The target is a phosphopantetheine-binding protein from Kribbella flavida, or possibly one domain of it. Its site is a largely hydrophobic patch of helices and loops with charged residues at the edges.

Target sequence: MEHLQQTWPDAFEETVRSLLPAYPAQQPLPPDASFRSVGLDSLGIMTLVMRLQQRFAVRFPPAVVAIANFETPAAAWRTVSAALDDNS

Starting antibody Fv: VH: QVQLVQSGAEVKKPGSSVKVSCKAFGGTLSNYLVSWVRQAPGQGLEWMGRIEVSYDSTNYAQKFQGRVTLIADKSTNTAYMELSSLRSEDTAVYYCAGMDLTLLFGQEIIWGQGTMVTVSS VL: DIQMTQSPSSLSASVGDRVTITCRASQGIGVLVAWYQQKPEKAPKSLIYATSILGSGVPSRFSGSGSGTDFTLTISSLQPEDFATYYCQQQGNRGSTFGGGTKVEIK

The predicted pose of the binder on its target:
Amino acid sequence: MEHLQQTWPDAFEETVRSLLPAYPAQQPLPPDASFRSVGLDSLGIMTLVMRLQQRFAVRFPPAVVAIANFETPAAAWRTVSAALDDNS
Amino acid sequence: QVQLVQSGAEVKKPGSSVKVSCKAFGGTLSNYLVSWVRQAPGQGLEWMGRIEVSYDSTNYAQKFQGRVTLIADKSTNTAYMELSSLRSEDTAVYYCAGMDLTLLFGQEIIWGQGTMVTVSS
Amino acid sequence: DIQMTQSPSSLSASVGDRVTITCRASQGIGVLVAWYQQKPEKAPKSLIYATSILGSGVPSRFSGSGSGTDFTLTISSLQPEDFATYYCQQQGNRGSTFGGGTKVEIK
Repeated sequence: MEHLQQTWPDAFEETVRSLLPAYPAQQPLPPDASFRSVGLDSLGIMTLVMRLQQRFAVRFPPAVVAIANFETPAAAWRTVSAALDDNS
Repeated sequence: QVQLVQSGAEVKKPGSSVKVSCKAFGGTLSNYLVSWVRQAPGQGLEWMGRIEVSYDSTNYAQKFQGRVTLIADKSTNTAYMELSSLRSEDTAVYYCAGMDLTLLFGQEIIWGQGTMVTVSS
Repeated sequence: DIQMTQSPSSLSASVGDRVTITCRASQGIGVLVAWYQQKPEKAPKSLIYATSILGSGVPSRFSGSGSGTDFTLTISSLQPEDFATYYCQQQGNRGSTFGGGTKVEIK
């Protein structure tokens, strides 16, 4: 690791990694790479959405629950972050 | 709505292979996840694997790893399951089951009618 | 692999009874569960997907619930056409498994 990246809270990192047990613990999650490149298919993304709702105590509106909004770690965090802001 | 129609029954000898087709009508398989499930006589349902058609990405049950191959052919709107090195315990009805991935939630699973594969000498 | 332990393996009930079928997952968090009805000599039929969402054309007497490791299918008022075998299925990133099935017999 040559530099730190500003990304997301540990709770988000832990939630994503819970679905990626074969992904090396020392390797950072690539913020802009598809979850498919780290082993998560569309059912895995559905599971991720459910776990994020539970962990962050949010409910995503149906219009928000689309593959594109959860396709990458950065996109998923933006979606969670927006839902937290709307809850005020 | 998409309907899934499977190929006809087959009788196979031990050691051979079988390839079961699953053709979609009334829509395209392009946005589908296709699962394959079998049921031996008098037994429950057993998941074999799935293919996500858009990405040509597969996930196989550990029990079938190395013997099962899942294929999707977008040009013919058909998914295939090939099972090799057949044994008598592979005698079962084989189902394809499709899930439309256009919407992440709100997708129900549509089942094919099943294909009986009998493995006997 | 996640195992799904379905119970009971069979039950008998009267028309109008409330019926509850359970599945327990061997690992807990974020499991997507589906429920299917299968009649003899027929393909399975989807009842519930994503744990609690009712399939198209499925009567409202069917409902699904659960979280963590414990999931239920409920038939609020059993009808004669509900005689069938019921299966749960977990679907997740590492694959899928079915429960062993529950045969529901009408008295």

Binder residues carry H: (heavy) or L: (light), and target residues have no prefix. Numbering is sequential along each chain, not an antibody scheme. Every structure and binding effect here comes from computation rather than experiment.

## Round 1

The edits are H:p.Leu33Phe, H:p.Phe105Trp and L:p.Asn93His. H:Leu33 touches Leu43, and H:Phe105 rests on Met46, Val49, Met50 and Val65. L:Asn93 hydrogen-bonds to the Leu19 backbone and touches Leu40 and Gly44.

Following these edits, the target is predicted to be bound about as well as by the starting design, which remains the incumbent. H:Phe33 adds Asp41 and Ser42, but H:Trp105 keeps only Val65 and L:His93 loses the hydrogen bond. Gains and losses may cancel.

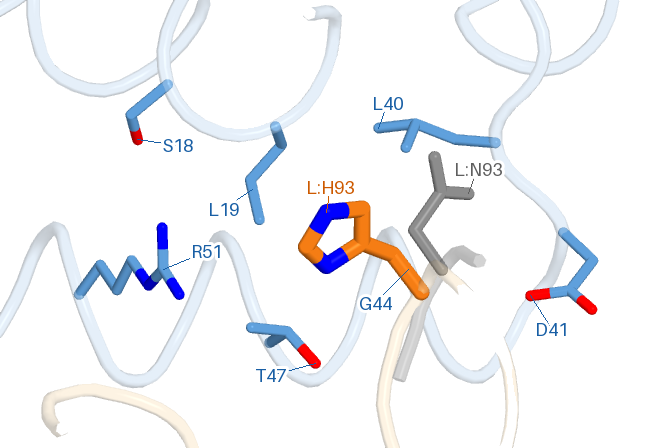
L:p.Asn93His near Leu19, Leu40 and Gly44, with the old side chain gray, the new one orange and target residues blue. In every panel, a dashed line is a polar contact in that particular model; some don't hold up in repeat predictions, and the text doesn't count them.

## Round 2

This round combines H:p.Glu52Arg, H:p.Tyr55Trp and L:p.Thr51Val. In CDR-H2, H:Glu52 forms a salt bridge with Arg36 and hydrogen-bonds to Ser42, close to the like-charged Asp41. H:Tyr55 lies against Arg36, and L:Thr51 grazes Met50.

Predicted binding is impaired. H:Arg52 pairs with Asp41, H:Trp55 also meets Asp41, and L:Val51 rests on Met50. The pose shifts, and H:Arg50 loses its own Asp41 salt bridge. The new arginine probably competes for that acid while abandoning Arg36.

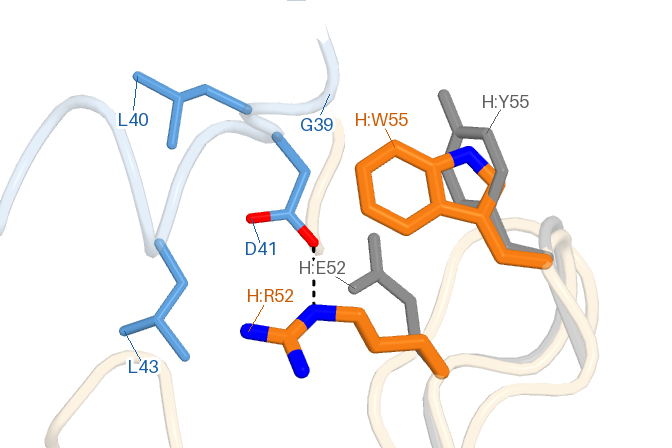
H:p.Glu52Arg and H:p.Tyr55Trp near Asp41 and Leu43, with the old binder laid onto the new pose.

## Round 3

H:p.Arg50Trp replaces the arginine that pairs with Asp41 and touches Leu43. L:p.Leu32Ser replaces a CDR-L1 leucine lying against Met46 and Met50.

Following these edits, the binder is expected to hold the target far less tightly. No reliable pose emerges. Removing a charge pair or a hydrophobic contact could each be responsible.

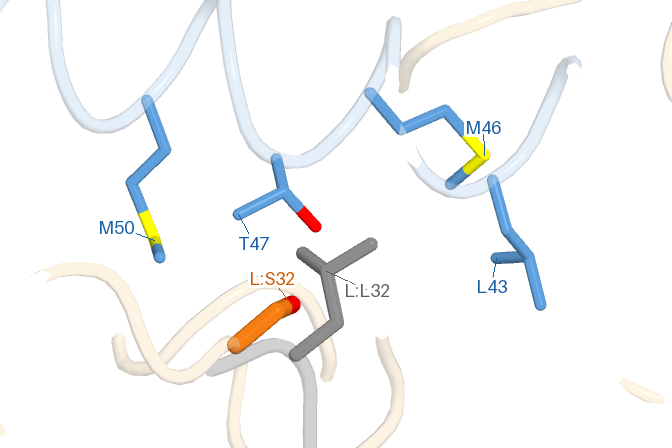
L:p.Leu32Ser with Leu43, Met46, Thr47 and Met50.

## Round 4

The edits are H:p.Glu52Asn, L:p.Gly30Ile and L:p.Gly92Leu. H:Glu52 engages Arg36 and Ser42. L:Gly30 brushes Thr47, Arg51 and Gln54, while L:Gly92 brushes Leu43 and Thr47.

This variant's computed binding is far weaker than the incumbent's, and its placement is too uncertain to read contacts. Asparagine cannot keep the salt bridge, and bulky replacements for glycine may crowd the interface or distort the loops.

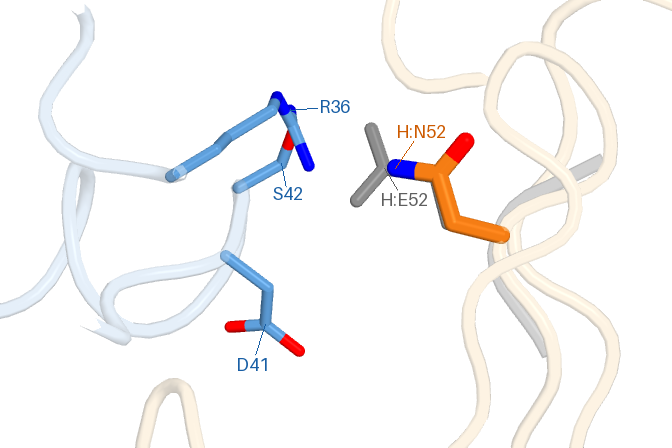
H:p.Glu52Asn near Arg36, Asp41 and Ser42, with the variant laid onto the earlier pose.

## Round 5

L:p.Ile29Thr changes a CDR-L1 residue that lies against Arg51 and hydrogen-bonds to it through the binder's backbone.

The variant shows essentially unchanged predicted binding. L:Thr29 keeps the bond but loses the packing, which therefore seems to contribute little.

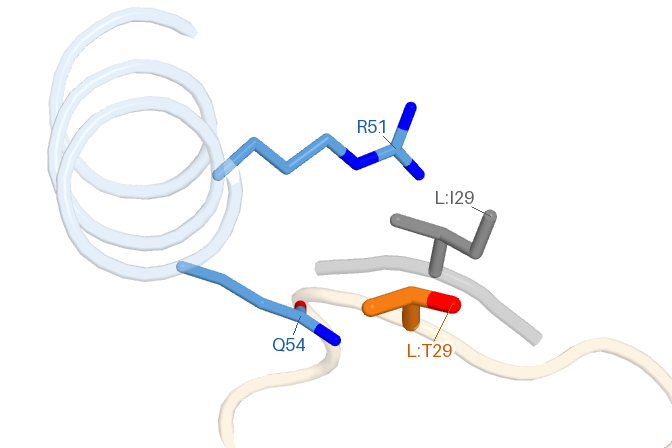
L:p.Ile29Thr beside Arg51 and Gln54.

## Round 6

H:p.Leu101Val shortens a CDR-H3 residue touching Ser42. L:p.Ile53Glu adds a charge at a CDR-L2 position without steady target contact.

Following these edits, the target is predicted to be bound better, and both enter the incumbent. H:Val101 keeps Ser42 and adds Met46, while L:Glu53 still lacks a steady partner. The compact valine may fit better against the helix, though neither edit is tested alone.

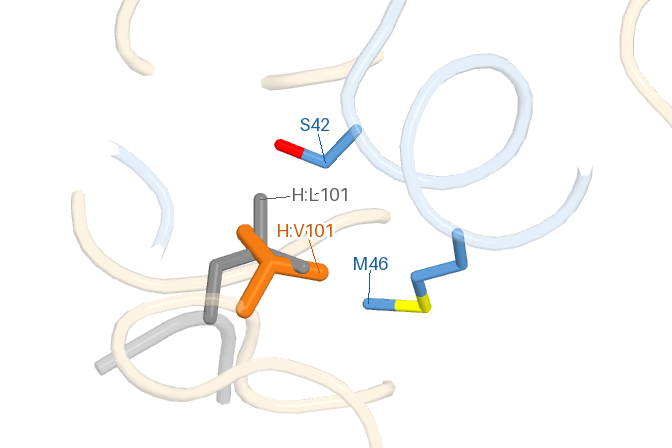
H:p.Leu101Val beside Ser42 and Met46.

## Round 7

The edits are L:p.Val31Pro, L:p.Asn93Tyr and L:p.Arg94Val. L:Val31 has no persistent contact, L:Asn93 bonds to the Leu19 backbone and touches Leu40, and L:Arg94 rests on Pro21.

Modelled binding is about unchanged, so the incumbent stays. L:Pro31 reaches Met50, L:Tyr93 touches Leu19 and Pro21 without the hydrogen bond, and L:Val94 disengages. These peripheral contacts appear interchangeable.

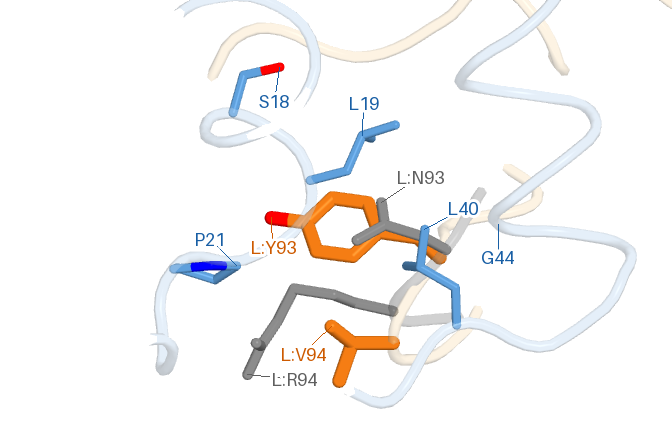
L:p.Asn93Tyr and L:p.Arg94Val near Leu19, Pro21 and Leu40.

## Round 8

L:p.Leu32Ile alters the branching of a side chain that currently rests on Met50.

Following this edit, the binder is expected to bind about as tightly as the incumbent, which is retained. L:Ile32 touches Met46 and Met50, while L:Asn93 loses Leu40. A similarly sized hydrophobe seems to serve equally well.

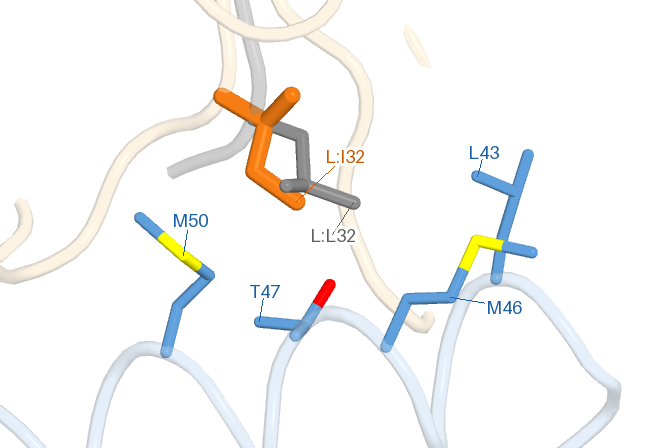
L:p.Leu32Ile among Leu43, Met46, Thr47 and Met50.

## Round 9

L:p.Ile29Ser replaces the isoleucine that packs against Arg51 and bonds to it through its own backbone.

This variant's computed binding is on par with the incumbent's, and the edit is not kept. L:Ser29 only grazes Arg51, suggesting that even the hydrogen bond is dispensable.

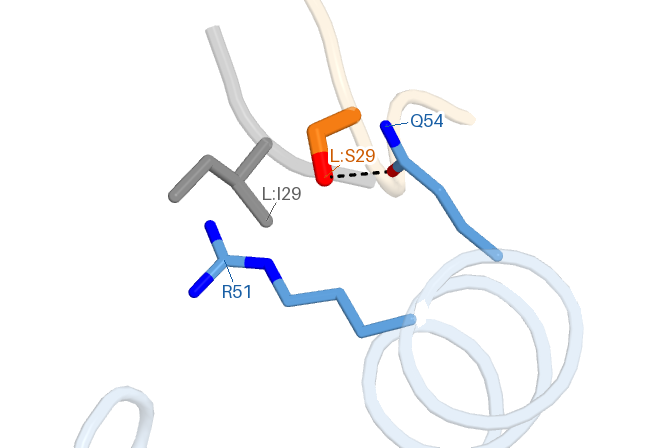
L:p.Ile29Ser beside Arg51 and Gln54.

## Round 10

H:p.Leu33Met changes a CDR-H1 residue that now only skims Asp41 and Leu43.

The variant shows far better predicted binding and becomes the incumbent. H:Met33 settles against both residues. Elsewhere, H:Leu104 gains Phe60 and a backbone hydrogen bond with Ala63, and L:Glu53 reaches Pro62, while L:Asn93 loses its Leu19 bond and Leu40 contact. The gain belongs to this edit alone. Methionine's longer, flexible chain probably fills a gap and lets CDR-H3 seat more closely.

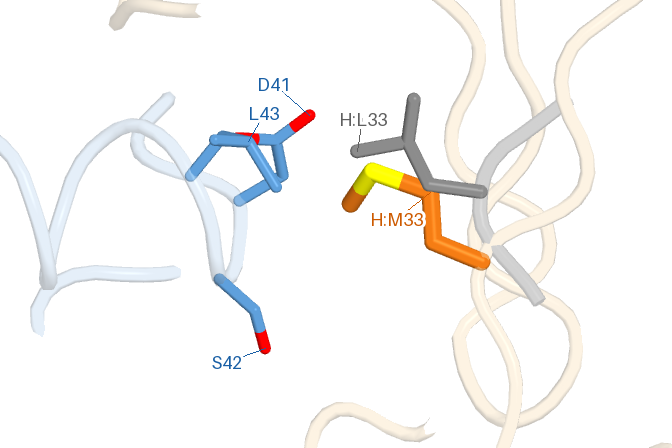
H:p.Leu33Met beside Asp41, Ser42 and Leu43.

## Round 11

This round combines H:p.Phe105Trp, H:p.Gly106Asn and L:p.Gly30Leu. H:Phe105 sits among Met46, Val49, Met50, Gln53 and Pro62. H:Gly106 skims Pro62 and Ala63, and L:Gly30 skims Thr47, Met50 and Arg51.

Following these edits, the target is predicted to be bound far worse. The pose shifts, leaving H:Trp105 on Pro62 and Val65, H:Asn106 without steady contact, and L:Leu30 grazing Arg51. H:Thr102 loses its backbone bond with Ile67. Either glycine may provide room or flexibility that the original seating needs.

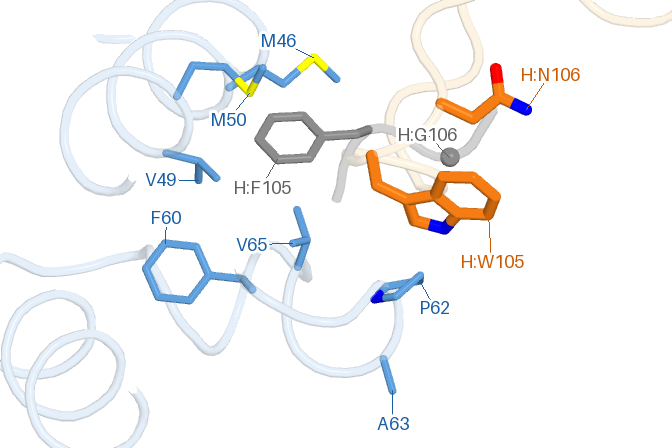
H:p.Phe105Trp and H:p.Gly106Asn near Met46, Met50, Pro62 and Val65.

## Round 12

The edits are H:p.Tyr55Thr, H:p.Leu104Gln and L:p.Leu32Asn. H:Tyr55 touches Arg36, and L:Leu32 touches Met46 and Met50. H:Leu104 nestles among Val49, Phe60, Val65, Ile67 and Phe70, with backbone bonds to Ala63 and Val65.

Computed binding is severely impaired. H:Gln104 merely brushes Pro62 and Val65, H:Thr55 hardly reaches Arg36, and L:Asn32 keeps only Met50. A polar amide likely suits the hydrophobic pocket poorly, though all three edits may contribute.

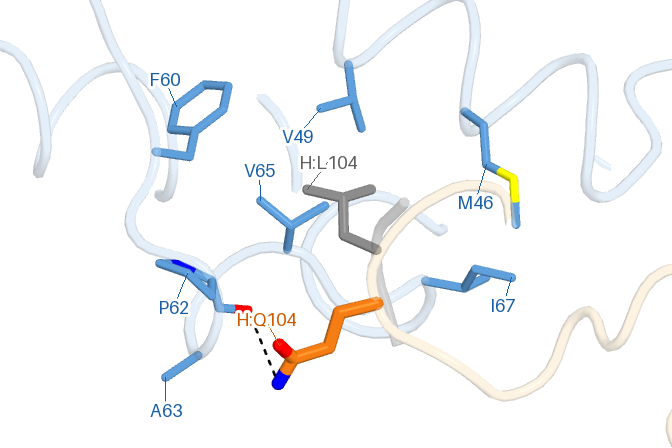
H:p.Leu104Gln among Val49, Phe60, Val65 and Ile67.

## Round 13

H:p.Tyr55Gln and H:p.Met99Leu change residues touching Arg36 and Leu43, respectively. L:p.Leu32Gly removes the side chain against Met46 and Met50.

Following these edits, the binder is expected to bind far less tightly. H:Gln55 and H:Leu99 keep their partners, but L:Gly32 disengages, and CDR-H3 loses contacts with Phe60, Ala63 and Ile67. The missing leucine is the likeliest cause, although it is not isolated.

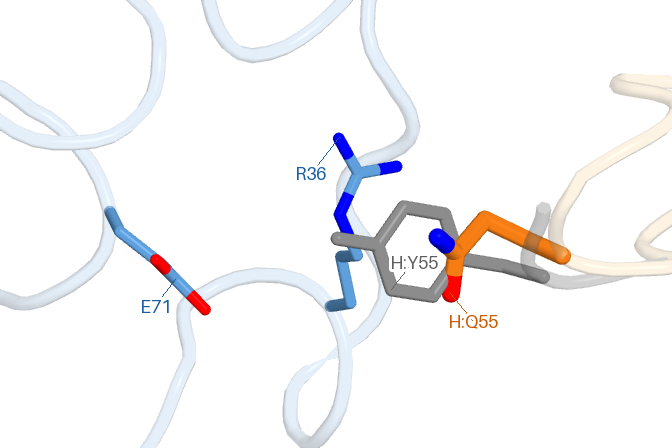
H:p.Tyr55Gln with Arg36 and Glu71.

## Round 14

L:p.Val31Asp and L:p.Leu32Lys put charges into CDR-L1, where L:Val31 grazes Met50 and L:Leu32 covers Met46 and Met50.

This variant's modelled binding is far weaker than the incumbent's. Both new residues touch Met50, and L:Lys32 trades Met46 for Thr47. CDR-H3 loses contacts with Phe60 and Ala63. Shedding water from charged groups to meet a methionine is probably costly.

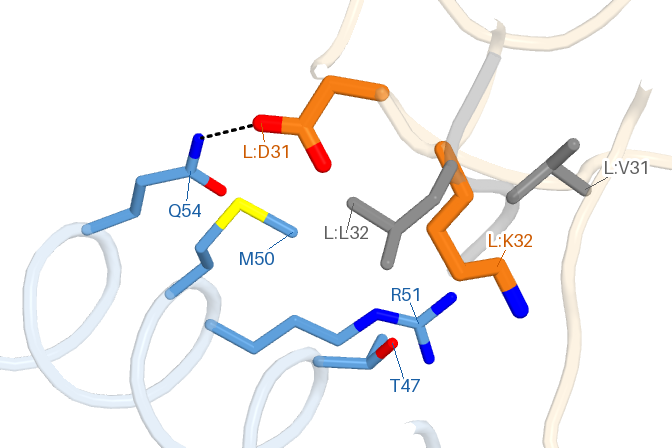
L:p.Leu32Lys and L:p.Val31Asp near Thr47, Met50 and Arg51, with the old binder laid onto the new pose.

## Round 15

The edits are H:p.Phe105Trp, H:p.Gln107Ser and L:p.Gly92Asp. H:Phe105 contacts Met46, Val49, Met50, Gln53 and Pro62. H:Gln107 has no steady partner, and L:Gly92 brushes Leu43 and Thr47.

The variant shows better predicted binding, and all three edits are kept. H:Trp105 preserves the packing and hydrogen-bonds to the Phe60 backbone, while H:Ser107 and L:Asp92 add no contacts. The indole NH plausibly helps, but the edit is not isolated. Tryptophan sits differently in rounds 1 and 11, so any benefit appears to depend on context.

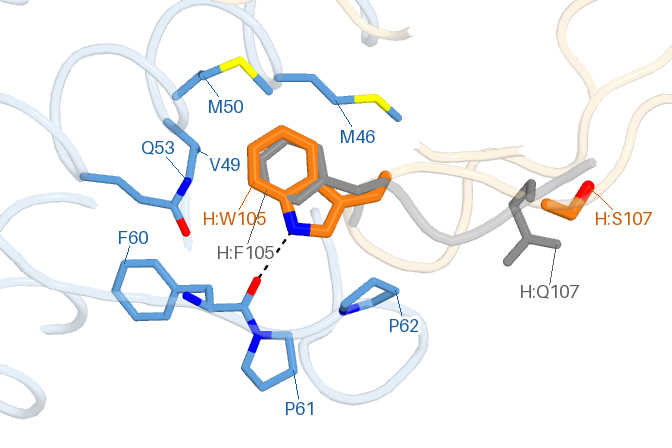
H:p.Phe105Trp and H:p.Gln107Ser near Met46, Met50, Phe60 and Pro62.

## Final design

The round 15 variant is the best overall, with far better predicted binding than the start. It carries H:p.Leu33Met, H:p.Leu101Val, H:p.Phe105Trp, H:p.Gln107Ser, L:p.Ile53Glu and L:p.Gly92Asp.

Final sequence: VH: QVQLVQSGAEVKKPGSSVKVSCKAFGGTLSNYMVSWVRQAPGQGLEWMGRIEVSYDSTNYAQKFQGRVTLIADKSTNTAYMELSSLRSEDTAVYYCAGMDVTLLWGSEIIWGQGTMVTVSS VL: DIQMTQSPSSLSASVGDRVTITCRASQGIGVLVAWYQQKPEKAPKSLIYATSELGSGVPSRFSGSGSGTDFTLTISSLQPEDFATYYCQQQDNRGSTFGGGTKVEIK

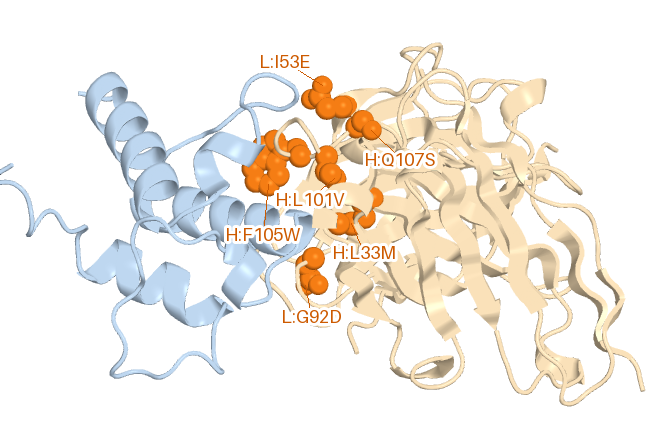
The final complex, with the target pale blue, the binder pale orange and side chains that differ from the start as orange spheres.

The predictions favor a hydrophobic center: leucine at H:104 against Val49, Phe60 and Phe70, an aromatic at H:105 between Met50 and Pro62, and leucine or isoleucine at L:32 near Met46 and Met50. Compact valine fits at H:101, and the CDR-H3 backbone pairs with Val65 and Ile67. At the polar edge, they favor methionine at H:33 over Asp41 and Leu43, with H:Arg50 facing Asp41 and H:Glu52 facing Arg36 and Ser42. L:29 and L:93 appear tolerant.

They disfavor variants that break those charge pairs, make H:104 polar, put glycine or a polar or charged residue at L:32, or add bulk at L:30 or H:106. Each of these warnings comes from combined edits, so the blame at any one position remains an inference.